# Changing an antibody Fv against a GntR family regulator

The surface covered by the binder was mostly helical, with exposed leucine and methionine side chains flanked by charged residues, and it extended onto a loop bearing a tyrosine and an aspartate. It belonged to a DNA-binding GntR family transcriptional regulator from Catenuloplanes, possibly a single domain of that protein.

Target: MGTSKKDRVYDAIRAKILSGDLPAGHKLPPIRLLQEEYGVSYGTLNLVINMLKLEKLIVGYQGDAMYVRHKPGEPPED

Starting Fv: VH: QVQLKESGPGLVAPSQSLSITCTVSGFSLTSYSVNWVRQPPEKGLEWLGMIAGDGYTDYNSALKSRLSITKDNSKSQVFLKMNSLQTDDTARYYCAMLQDFNFIAYWGQGTLVTVSA VL: NIMMTQSPSSLAVSAGEKVTMSCKSSQSLELTRVKKNFLAWYQQKPGQSPKLLIYWASTRESGVPDRFTGSGSGTDFTLTINSVQTEDLAVYYCHQNMNGSTFGGGTKLEIK

Co-folded model of the target and the binder:
């Protein structure tokens, strides 16, 4: 339909961050585990991670751990 | 200060294999991706492939069967191997580093490889 | 694979003139959720390595003069140099890294 795999995975992870299911200060799973969970390519997850970093919902470097930055109930930073 | 430097053979005969080493400093290979890009004389840039901090590799689909990218994190070295060289593989070969958001921010000076009988 | 087409292949202008060059992609480069286009411009001066000029289609890299402006979205992008300087003699490449990695064929800028 009109929503790509990239967008669905982004929406899913973003929702978990905003709800607190992935709490501030916690690590995101490694990209390989996220590939297994969501059934998408490494490249797709790279795009999703870039989008989450652009919204400042996560922080870190590719190849190192990515950490949730956003606290539940707060608006996303600009 | 981020630096990348390519070291290659200069001249290679057709049908032989190319090996180029990219030596990096100022960043950890476990944290950043390194890309390989070539440029034939008087022509444009062609992406060859990449190796990510976690070791994931991806290649230009047209060249994939001839390419291998590996690295040694402890030596700060990335290796490009290309098999079955032809004269049209003559090019300047660059290694380059992706920074945040996967834009290529730092380039080596490149090393010229000439494929000639 | 996403194809990148640049035009013109070359142009020559006098210093102080305004230049525009085009980059078109075979697929959209827009990340619609975050309203960003995954498109970069590189400058390569004679005898030098490429240098990142513009990223996210319109954001200037640190140290890039404000005469360089990137614009466009989706599949159509433009690099503009408002008042060309003699040091702008270079080939300019657009680049996508959204699906694989592809450079455009380049636009050679010469100064008369």
């Amino acid at each position: 339909m009109g929503t790509s795999k990239k967008d669905r995975v982004y929406d899913a992870i973003r929702a978990k961050i905003l709800s607190g299911d992935l709490p501030a200060g916690h690590k995101l799973p490694p990209i390989r585990l996220l590939q297994e969970e969501y059934g998408v390519s490494y490249g797709t997850l790279n795009l999703v991670i870039n989008m989450l970093k652009l919204e400042k919902l996560i922080v870190g470097y590719q190849g190192d751990a990515m950490y949730v930055r956003h606290k539940p109930g707060e608006p996303p930073e600009d | 200060q981020v630096q990348l430097k390519e070291s290659g053979p200069g001249l290679v005969a057709p049908s032989q294999s190319l090996s180029i080493t990219c030596t990096v400093s100022g960043f950890s290979l476990t944290s950043y991706s390194v890309n390989w890009v070539r440029q034939p004389p008087e022509k444009g840039l062609e992406w060859l492939g990449m190796i990510a901090g976690d070791g994931y590799t991806d290649y230009n689909s047209a060249l994939k069967s001839r390419l291998s990218i590996t690295k040694d994190n402890s030596k700060s070295q990335v290796f490009l191997k290309m098999n079955s060289l032809q004269t049209d593989d003559t090019a300047r070969y660059y290694c380059a580093m992706l920074q945040d958001f996967n834009f290529i921010a730092y380039w080596g000076q490149g090393t010229l490889v000439t494929v000639s009988a | 694979n996403i194809m990148m087409t640049q035009s013109p292949s070359s142009l020559a202008v006098s210093a102080g003139e305004k230049v525009t060059m085009s980059c078109k992609s075979s697929q959209s480069l827009e990340l619609t959720r975050v309203k960003k286009n995954f498109l970069a411009w590189y400058q390569q001066k004679p005898g030098q390595s490429p240098k990142l000029l513009i990223y996210w289609a319109s954001t200037r890299e640190s140290g890039v003069p404000d005469r360089f402006t990137g614009s466009g979205s989706g599949t159509d992008f433009t690099l503009t140099i408002n008042s060309v300087q003699t040091e702008d003699l270079a080939v300019y490449y657009c680049h996508q890294n959204m699906n694989g990695s592809t450079f455009g064929g380049g636009t050679k800028l010469e100064i008369k």

All structures and binding outcomes here were predicted by computation, and none was measured. Binder residues are marked VH or VL and numbered sequentially along each chain. Each round began from the baseline, the best design up to that point.

## Round 1: VH D to W at position 100 and F to L at 101; VL T to N at 32

VH D100 formed a salt bridge with target K53, VH F101 lay against target N50, K53 and L54, and VL T32 grazed target D7. The predicted affinity conferred by these changes trailed the baseline's by far. No reliable complex emerged. Losing the salt bridge may have contributed.

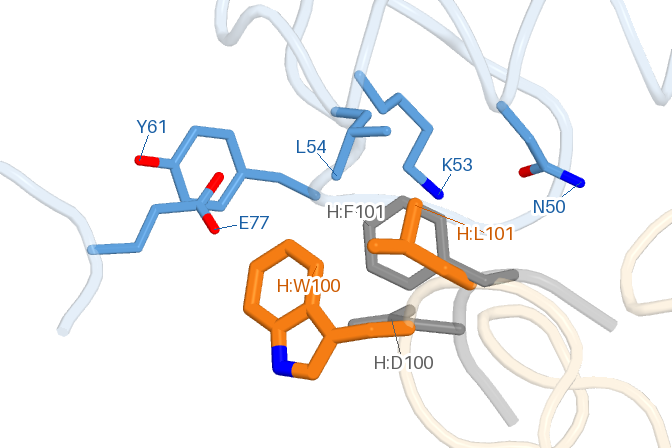
The VH changes to W100 and L101 appear with old side chains gray, new ones orange, and target N50, K53, L54, Y61 and E77 blue. Each close-up shows one of several predicted models, with close polar atoms joined by dashes; only those that persist from model to model count as bonds in the text.

## Round 2: VH S to R at position 31, D to M at 100 and F to R at 101

VH S31 hydrogen-bonded to target D64, while VH D100 and F101 both met target K53. Built from the baseline, this variant was modelled as much the weaker binder. Its placement was uncertain, but removing an acid and adding an arginine beside K53 plausibly created repulsion.

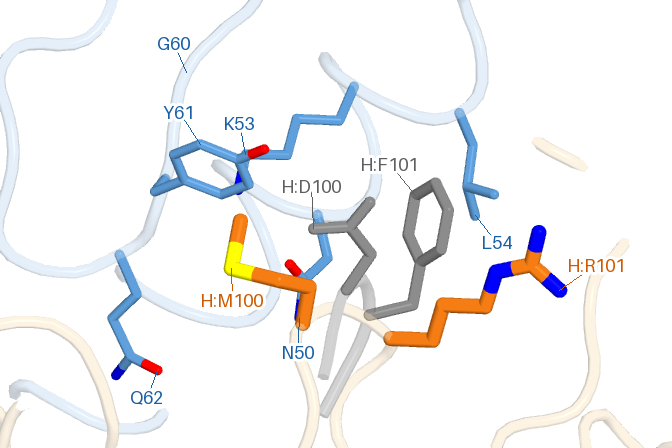
The VH changes to M100 and R101 appear with target N50, K53, L54, G60, Y61 and Q62.

## Round 3: VH Y to S at position 32; VL V to N at 34 and F to I at 38

VH Y32 rested on target Y61, VL V34 on target M51, L54 and E55, and VL F38 on target L47. The variant's computed affinity decreased sharply, and its contacts could not be established. Polar asparagine may have suited the largely hydrophobic patch poorly, though it was not tested alone.

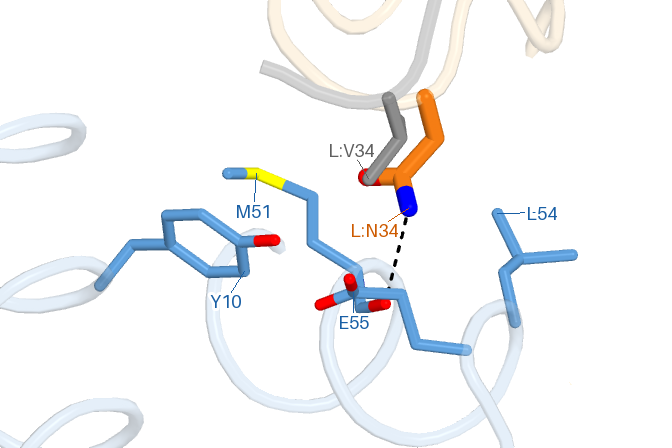
The VL change to N34 appears with target Y10, M51, L54 and E55.

## Round 4: VL R to K at position 33

VL R33 lay along target D7, Y10 and M51 and formed a salt bridge with D11. Lysine was predicted to be roughly neutral for binding. It made the same contacts, suggesting that either long, positive side chain served. The starting design remained the baseline.

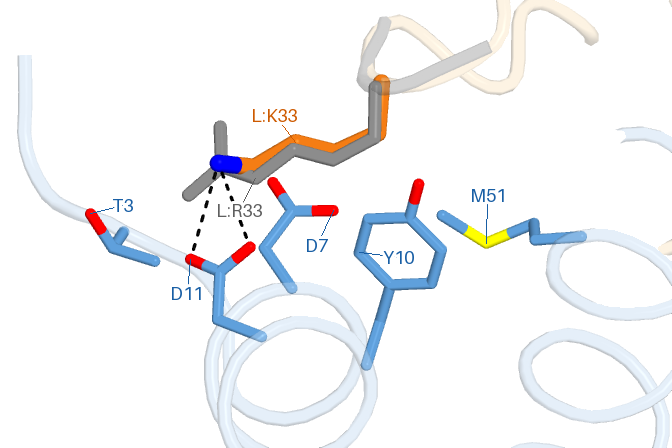
The VL change to K33 appears with target T3, D7, Y10, D11 and M51.

## Round 5: VH G to A at position 53 and N to K at 102; VL M to Y at 98

VH G53 brushed target G63, VH N102 brushed target N46 and N50, and VL M98 pressed against target L47. The expected affinity fell far short of the baseline's. No dependable binding geometry was found. Each replacement was larger, so crowding was a possible cause.

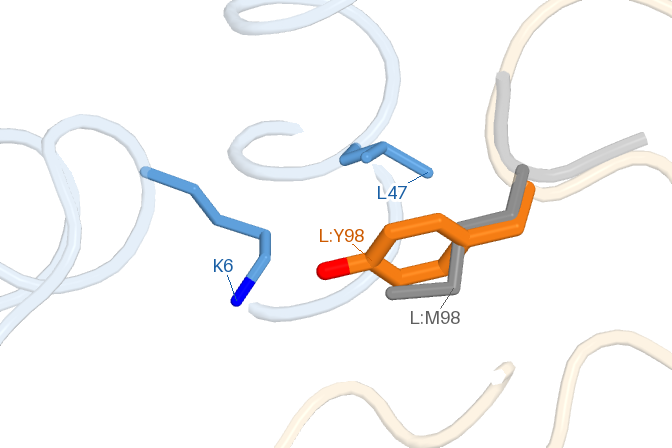
The VL change to Y98, overlaid on the earlier pose, appears with target K6 and L47.

## Round 6: VH D to V at position 54; VL V to Y at 34 and W to V at 56

VH D54 lay against target Y42 and hydrogen-bonded to it. VL V34 touched target M51, L54 and E55, and VL W56 also covered L54. The variant was predicted to be a far weaker binder, and it could not be placed reliably. A lost hydrogen bond or a poorer fit around L54 could have been responsible.

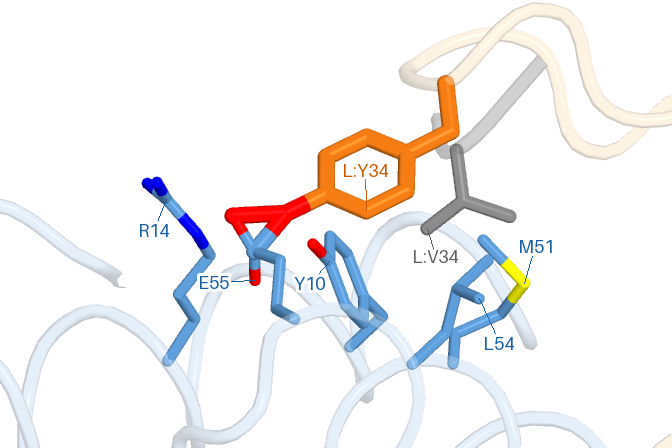
The VL change to Y34 appears with target Y10, R14, M51, L54 and E55.

## Round 7: VH D to G at position 100

VH D100, the salt-bridge partner of target K53, was changed alone. Modelled affinity decreased. Glycine only skimmed target N50 and K53, and VH F101 lost its packing against N50. The aspartate probably supplied useful charge pairing and may also have steadied its loop. The starting design was retained.

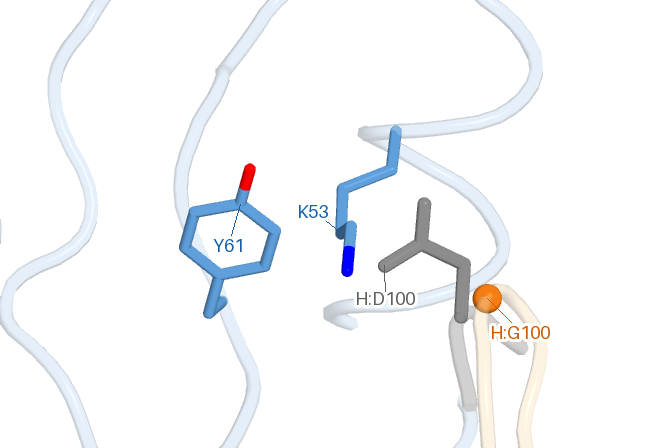
The VH change to G100 appears with target K53 and Y61.

## Round 8: VH Y to D at position 32; VL R to K at 33 and G to L at 100

VH Y32 leaned on target Y61, VL R33 paired with target D11, and VL G100 had no lasting target contact. Together, the changes were predicted to benefit binding, and this variant became the baseline.

VH D32 only grazed target Q62, VL K33 kept the arginine's contacts, and VL L100 made no steady contact. The hydrogen bond from VH S31 to target D64 disappeared, as did the packing of VH F101 against target N50. These contacts did not explain the gain.

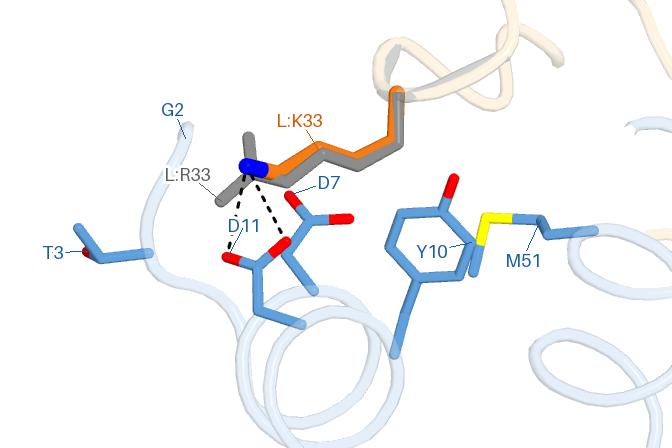
The VL change to K33 appears with target G2, T3, D7, Y10, D11 and M51.

## Round 9: VH Y to W at position 56

VH Y56 sat against target Y42. The computed affinity conferred by tryptophan trailed that of the baseline, so tyrosine stayed. The larger ring still met Y42, but VL V34 lost its packing against target E55. The added bulk may have shifted how the Fv sat.

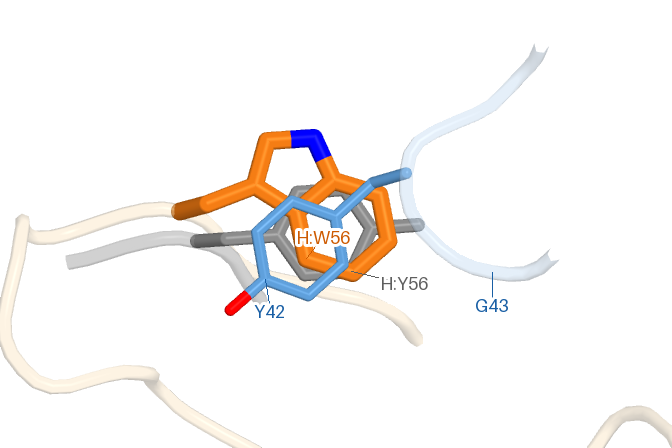
The VH change to W56 appears with target Y42 and G43.

## Round 10: VH S to R at position 31 and A to H at 52; VL E to L at 30

VH S31 now only skimmed the target loop from Y61 to D64. VH A52 touched target Y42, and VL E30 had no steady partner on the target. The variant was modelled as the stronger binder and became the baseline.

VH R31 lay against target Y61 and formed a salt bridge with D64, while VH T30 gained a backbone-to-backbone hydrogen bond with target G63. VH H52 kept the Y42 contact, and VL L30 stayed unengaged. A firmer grip on the loop was a plausible reason, although no change was isolated. The same arginine had appeared in round 2, where its companions may have masked any benefit.

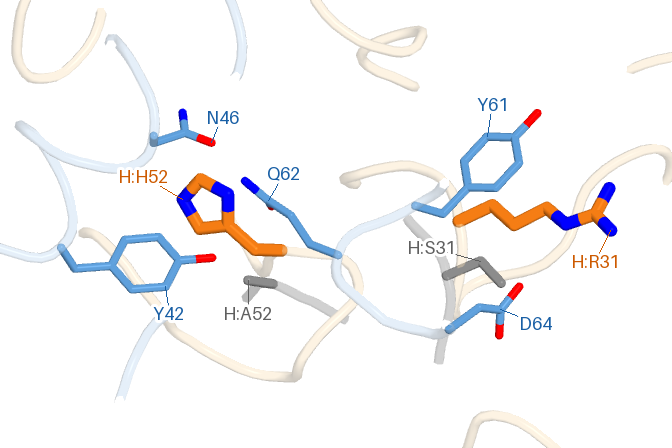
The VH changes to R31 and H52 appear with target Y42, N46, Y61, Q62 and D64.

## Round 11: VL F to K at position 38

VL F38 covered target L47. The lysine variant's predicted affinity increased, and it became the baseline. VL K38 only brushed target L47 and N50. Elsewhere, VH H52 gained a hydrogen bond to target Q62, and VL K33 lost its packing against target M51. The local contacts offered little explanation, but the Fv may have settled differently without the ring.

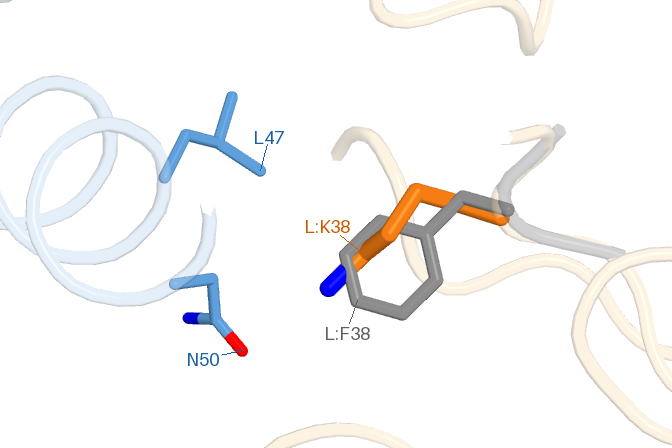
The VL change to K38 appears with target L47 and N50.

## Round 12: VH N to G at position 102

VH N102 made only glancing contact with target N50. Glycine was expected to be about neutral for binding and was not adopted. It had no steady target contact, which suggested that the asparagine had contributed little.

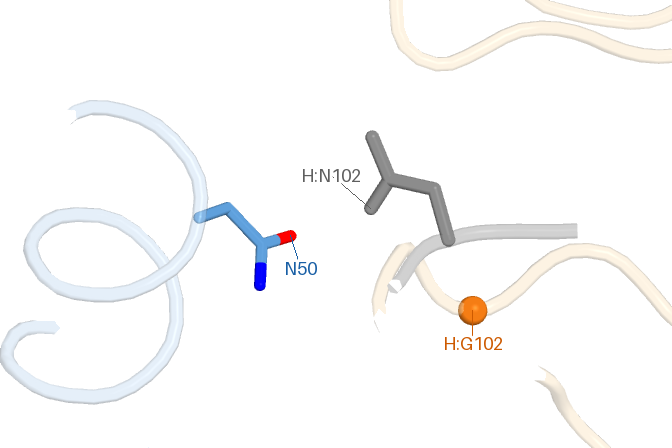
The VH change to G102 appears with target N50.

## Round 13: VH Y to F at position 56

VH Y56 still rested on target Y42. The modelled affinity conferred by phenylalanine roughly equalled that of the baseline, which was kept. The ring contact survived, although VH H52 lost its hydrogen bond to target Q62. Alongside round 9, this suggested that ring size mattered more than the hydroxyl.

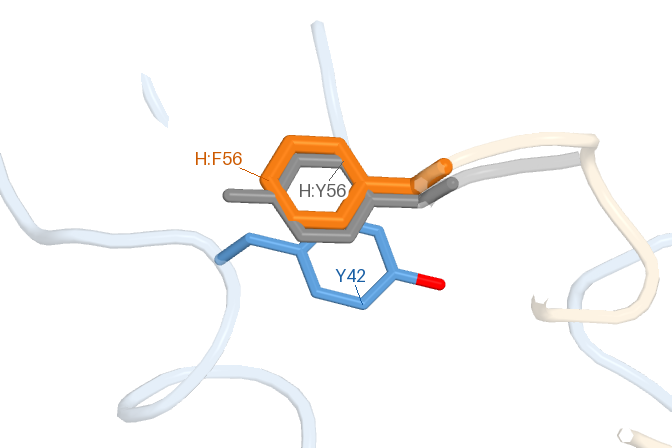
The VH change to F56 appears with target Y42.

## Round 14: VH T to F at position 30; VL K to N at 33 and V to T at 34

VH T30 hydrogen-bonded to target G63 and D64, VL K33 paired with target D11, and VL V34 touched target M51 and E55. The variant was computed to be much the weaker binder and was dropped. It gave no trustworthy complex. Asparagine could not preserve the salt bridge, but the other changes may also have hurt.

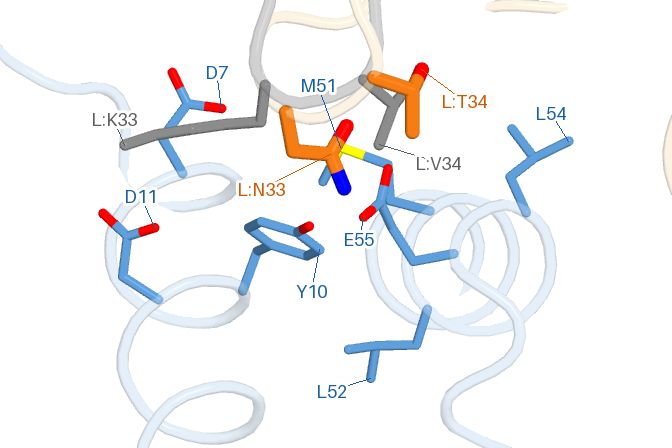
The VL changes to N33 and T34, overlaid on the earlier pose, appear with target D7, Y10, D11, M51, L52, L54 and E55.

## Round 15: VH R to Y at position 31; VL T to N at 32 and V to I at 34

VH R31 engaged target Y61 and D64, VL T32 grazed target D7, and VL V34 met target M51 and E55. Predicted affinity decreased, and the baseline stood.

VH Y31 kept the Y61 contact without the salt bridge, and VH T30 lost its hydrogen bond to D64. VL N32 made no steady contact, while VL I34 traded target E55 for L54. Releasing D64 was a likely, though unisolated, cause.

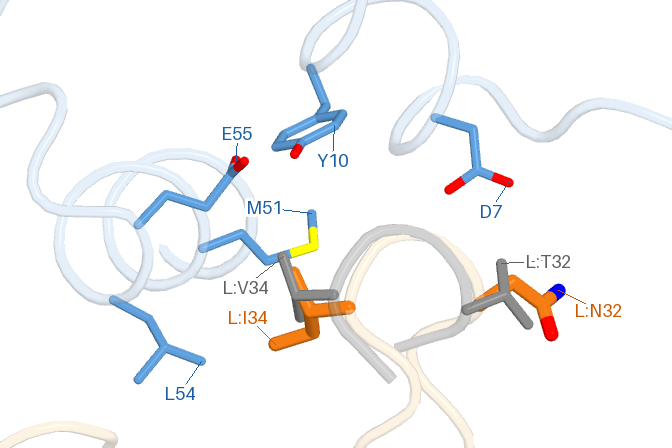
The VL changes to N32 and I34 appear with target D7, Y10, M51, L54 and E55.

## Round 16: VH F to Y at position 101

In this baseline, VH F101 lay against target N50 and K53. Tyrosine was predicted to be about neutral for binding and was not kept. It merely brushed N50, so close packing here appeared to be dispensable.

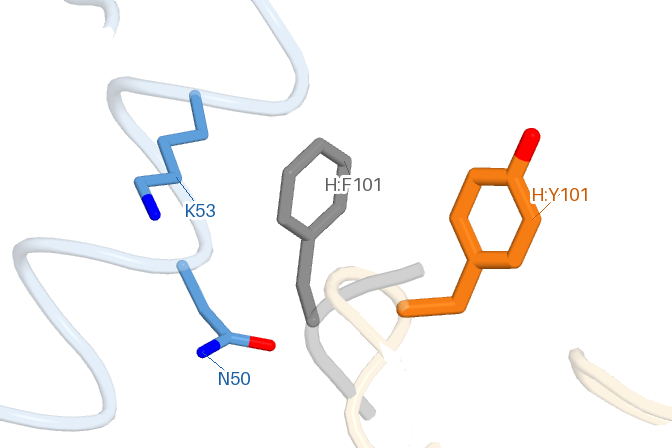
The VH change to Y101 appears with target N50 and K53.

## Round 17: VL K to L at position 33

VL K33 ran along target D7 and Y10 and formed a salt bridge with D11. The computed affinity conferred by leucine fell far below the baseline's, and no reliable complex emerged. Since arginine and lysine had been interchangeable, the loss of a far-reaching positive charge was the likely reason.

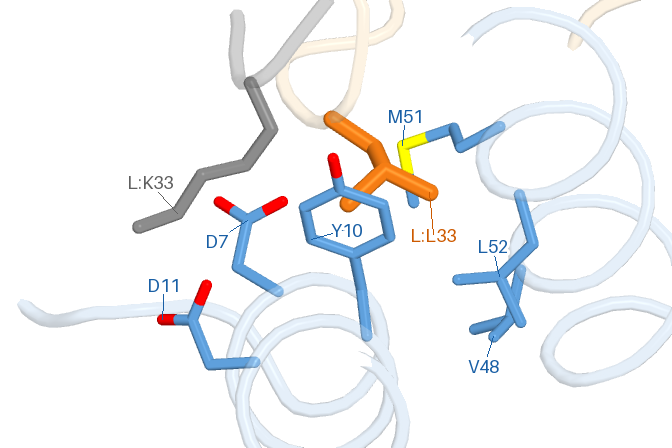
The VL change to L33, overlaid on the earlier pose, appears with target D7, Y10, D11, V48, M51 and L52.

## The resulting design

The best design came from round 11 and carried all the changes of rounds 8, 10 and 11. It was predicted to bind far better than the start, with a confidently modelled interface.

Final Fv: VH: QVQLKESGPGLVAPSQSLSITCTVSGFSLTRDSVNWVRQPPEKGLEWLGMIHGDGYTDYNSALKSRLSITKDNSKSQVFLKMNSLQTDDTARYYCAMLQDFNFIAYWGQGTLVTVSA VL: NIMMTQSPSSLAVSAGEKVTMSCKSSQSLLLTKVKKNKLAWYQQKPGQSPKLLIYWASTRESGVPDRFTGSGSGTDFTLTINSVQTEDLAVYYCHQNMNLSTFGGGTKLEIK

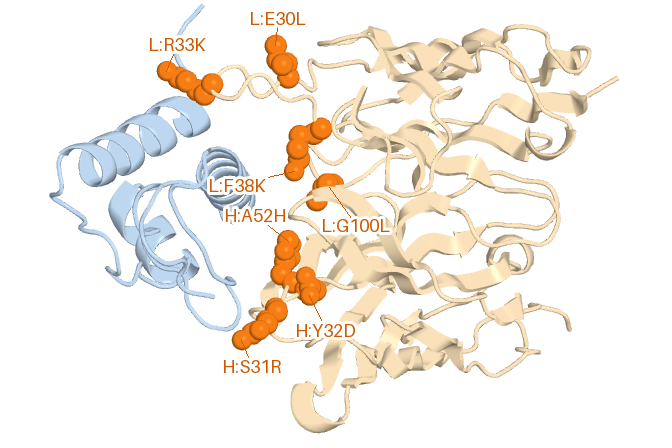
The whole final complex shows the target in pale blue, the binder in pale orange and the changed side chains as orange spheres.

## What this target wanted

The predictions favored matching charges around a hydrophobic patch. The clearest preferences were lysine or arginine at VL 33, facing target D11, and aspartate at VH 100, which paired with target K53 in the starting design. Arginine at VH 31, facing target D64, was supported only in combination.

On the target's Y42 and nearby loop, the favored design placed hydrogen-bonding VH T30, H52 and D54, with tyrosine or phenylalanine preferred to tryptophan at VH 56. Nonpolar VL L31, V34, W56 and M98 covered target L47, M51 and L54, although none was tested alone. VL 38 favored lysine over phenylalanine, and VH 101 accepted phenylalanine or tyrosine.

The predictions argued against removing the charge at VL 33 or VH 100 and, less directly, against replacing VL V34 or giving up the contacts with target D64.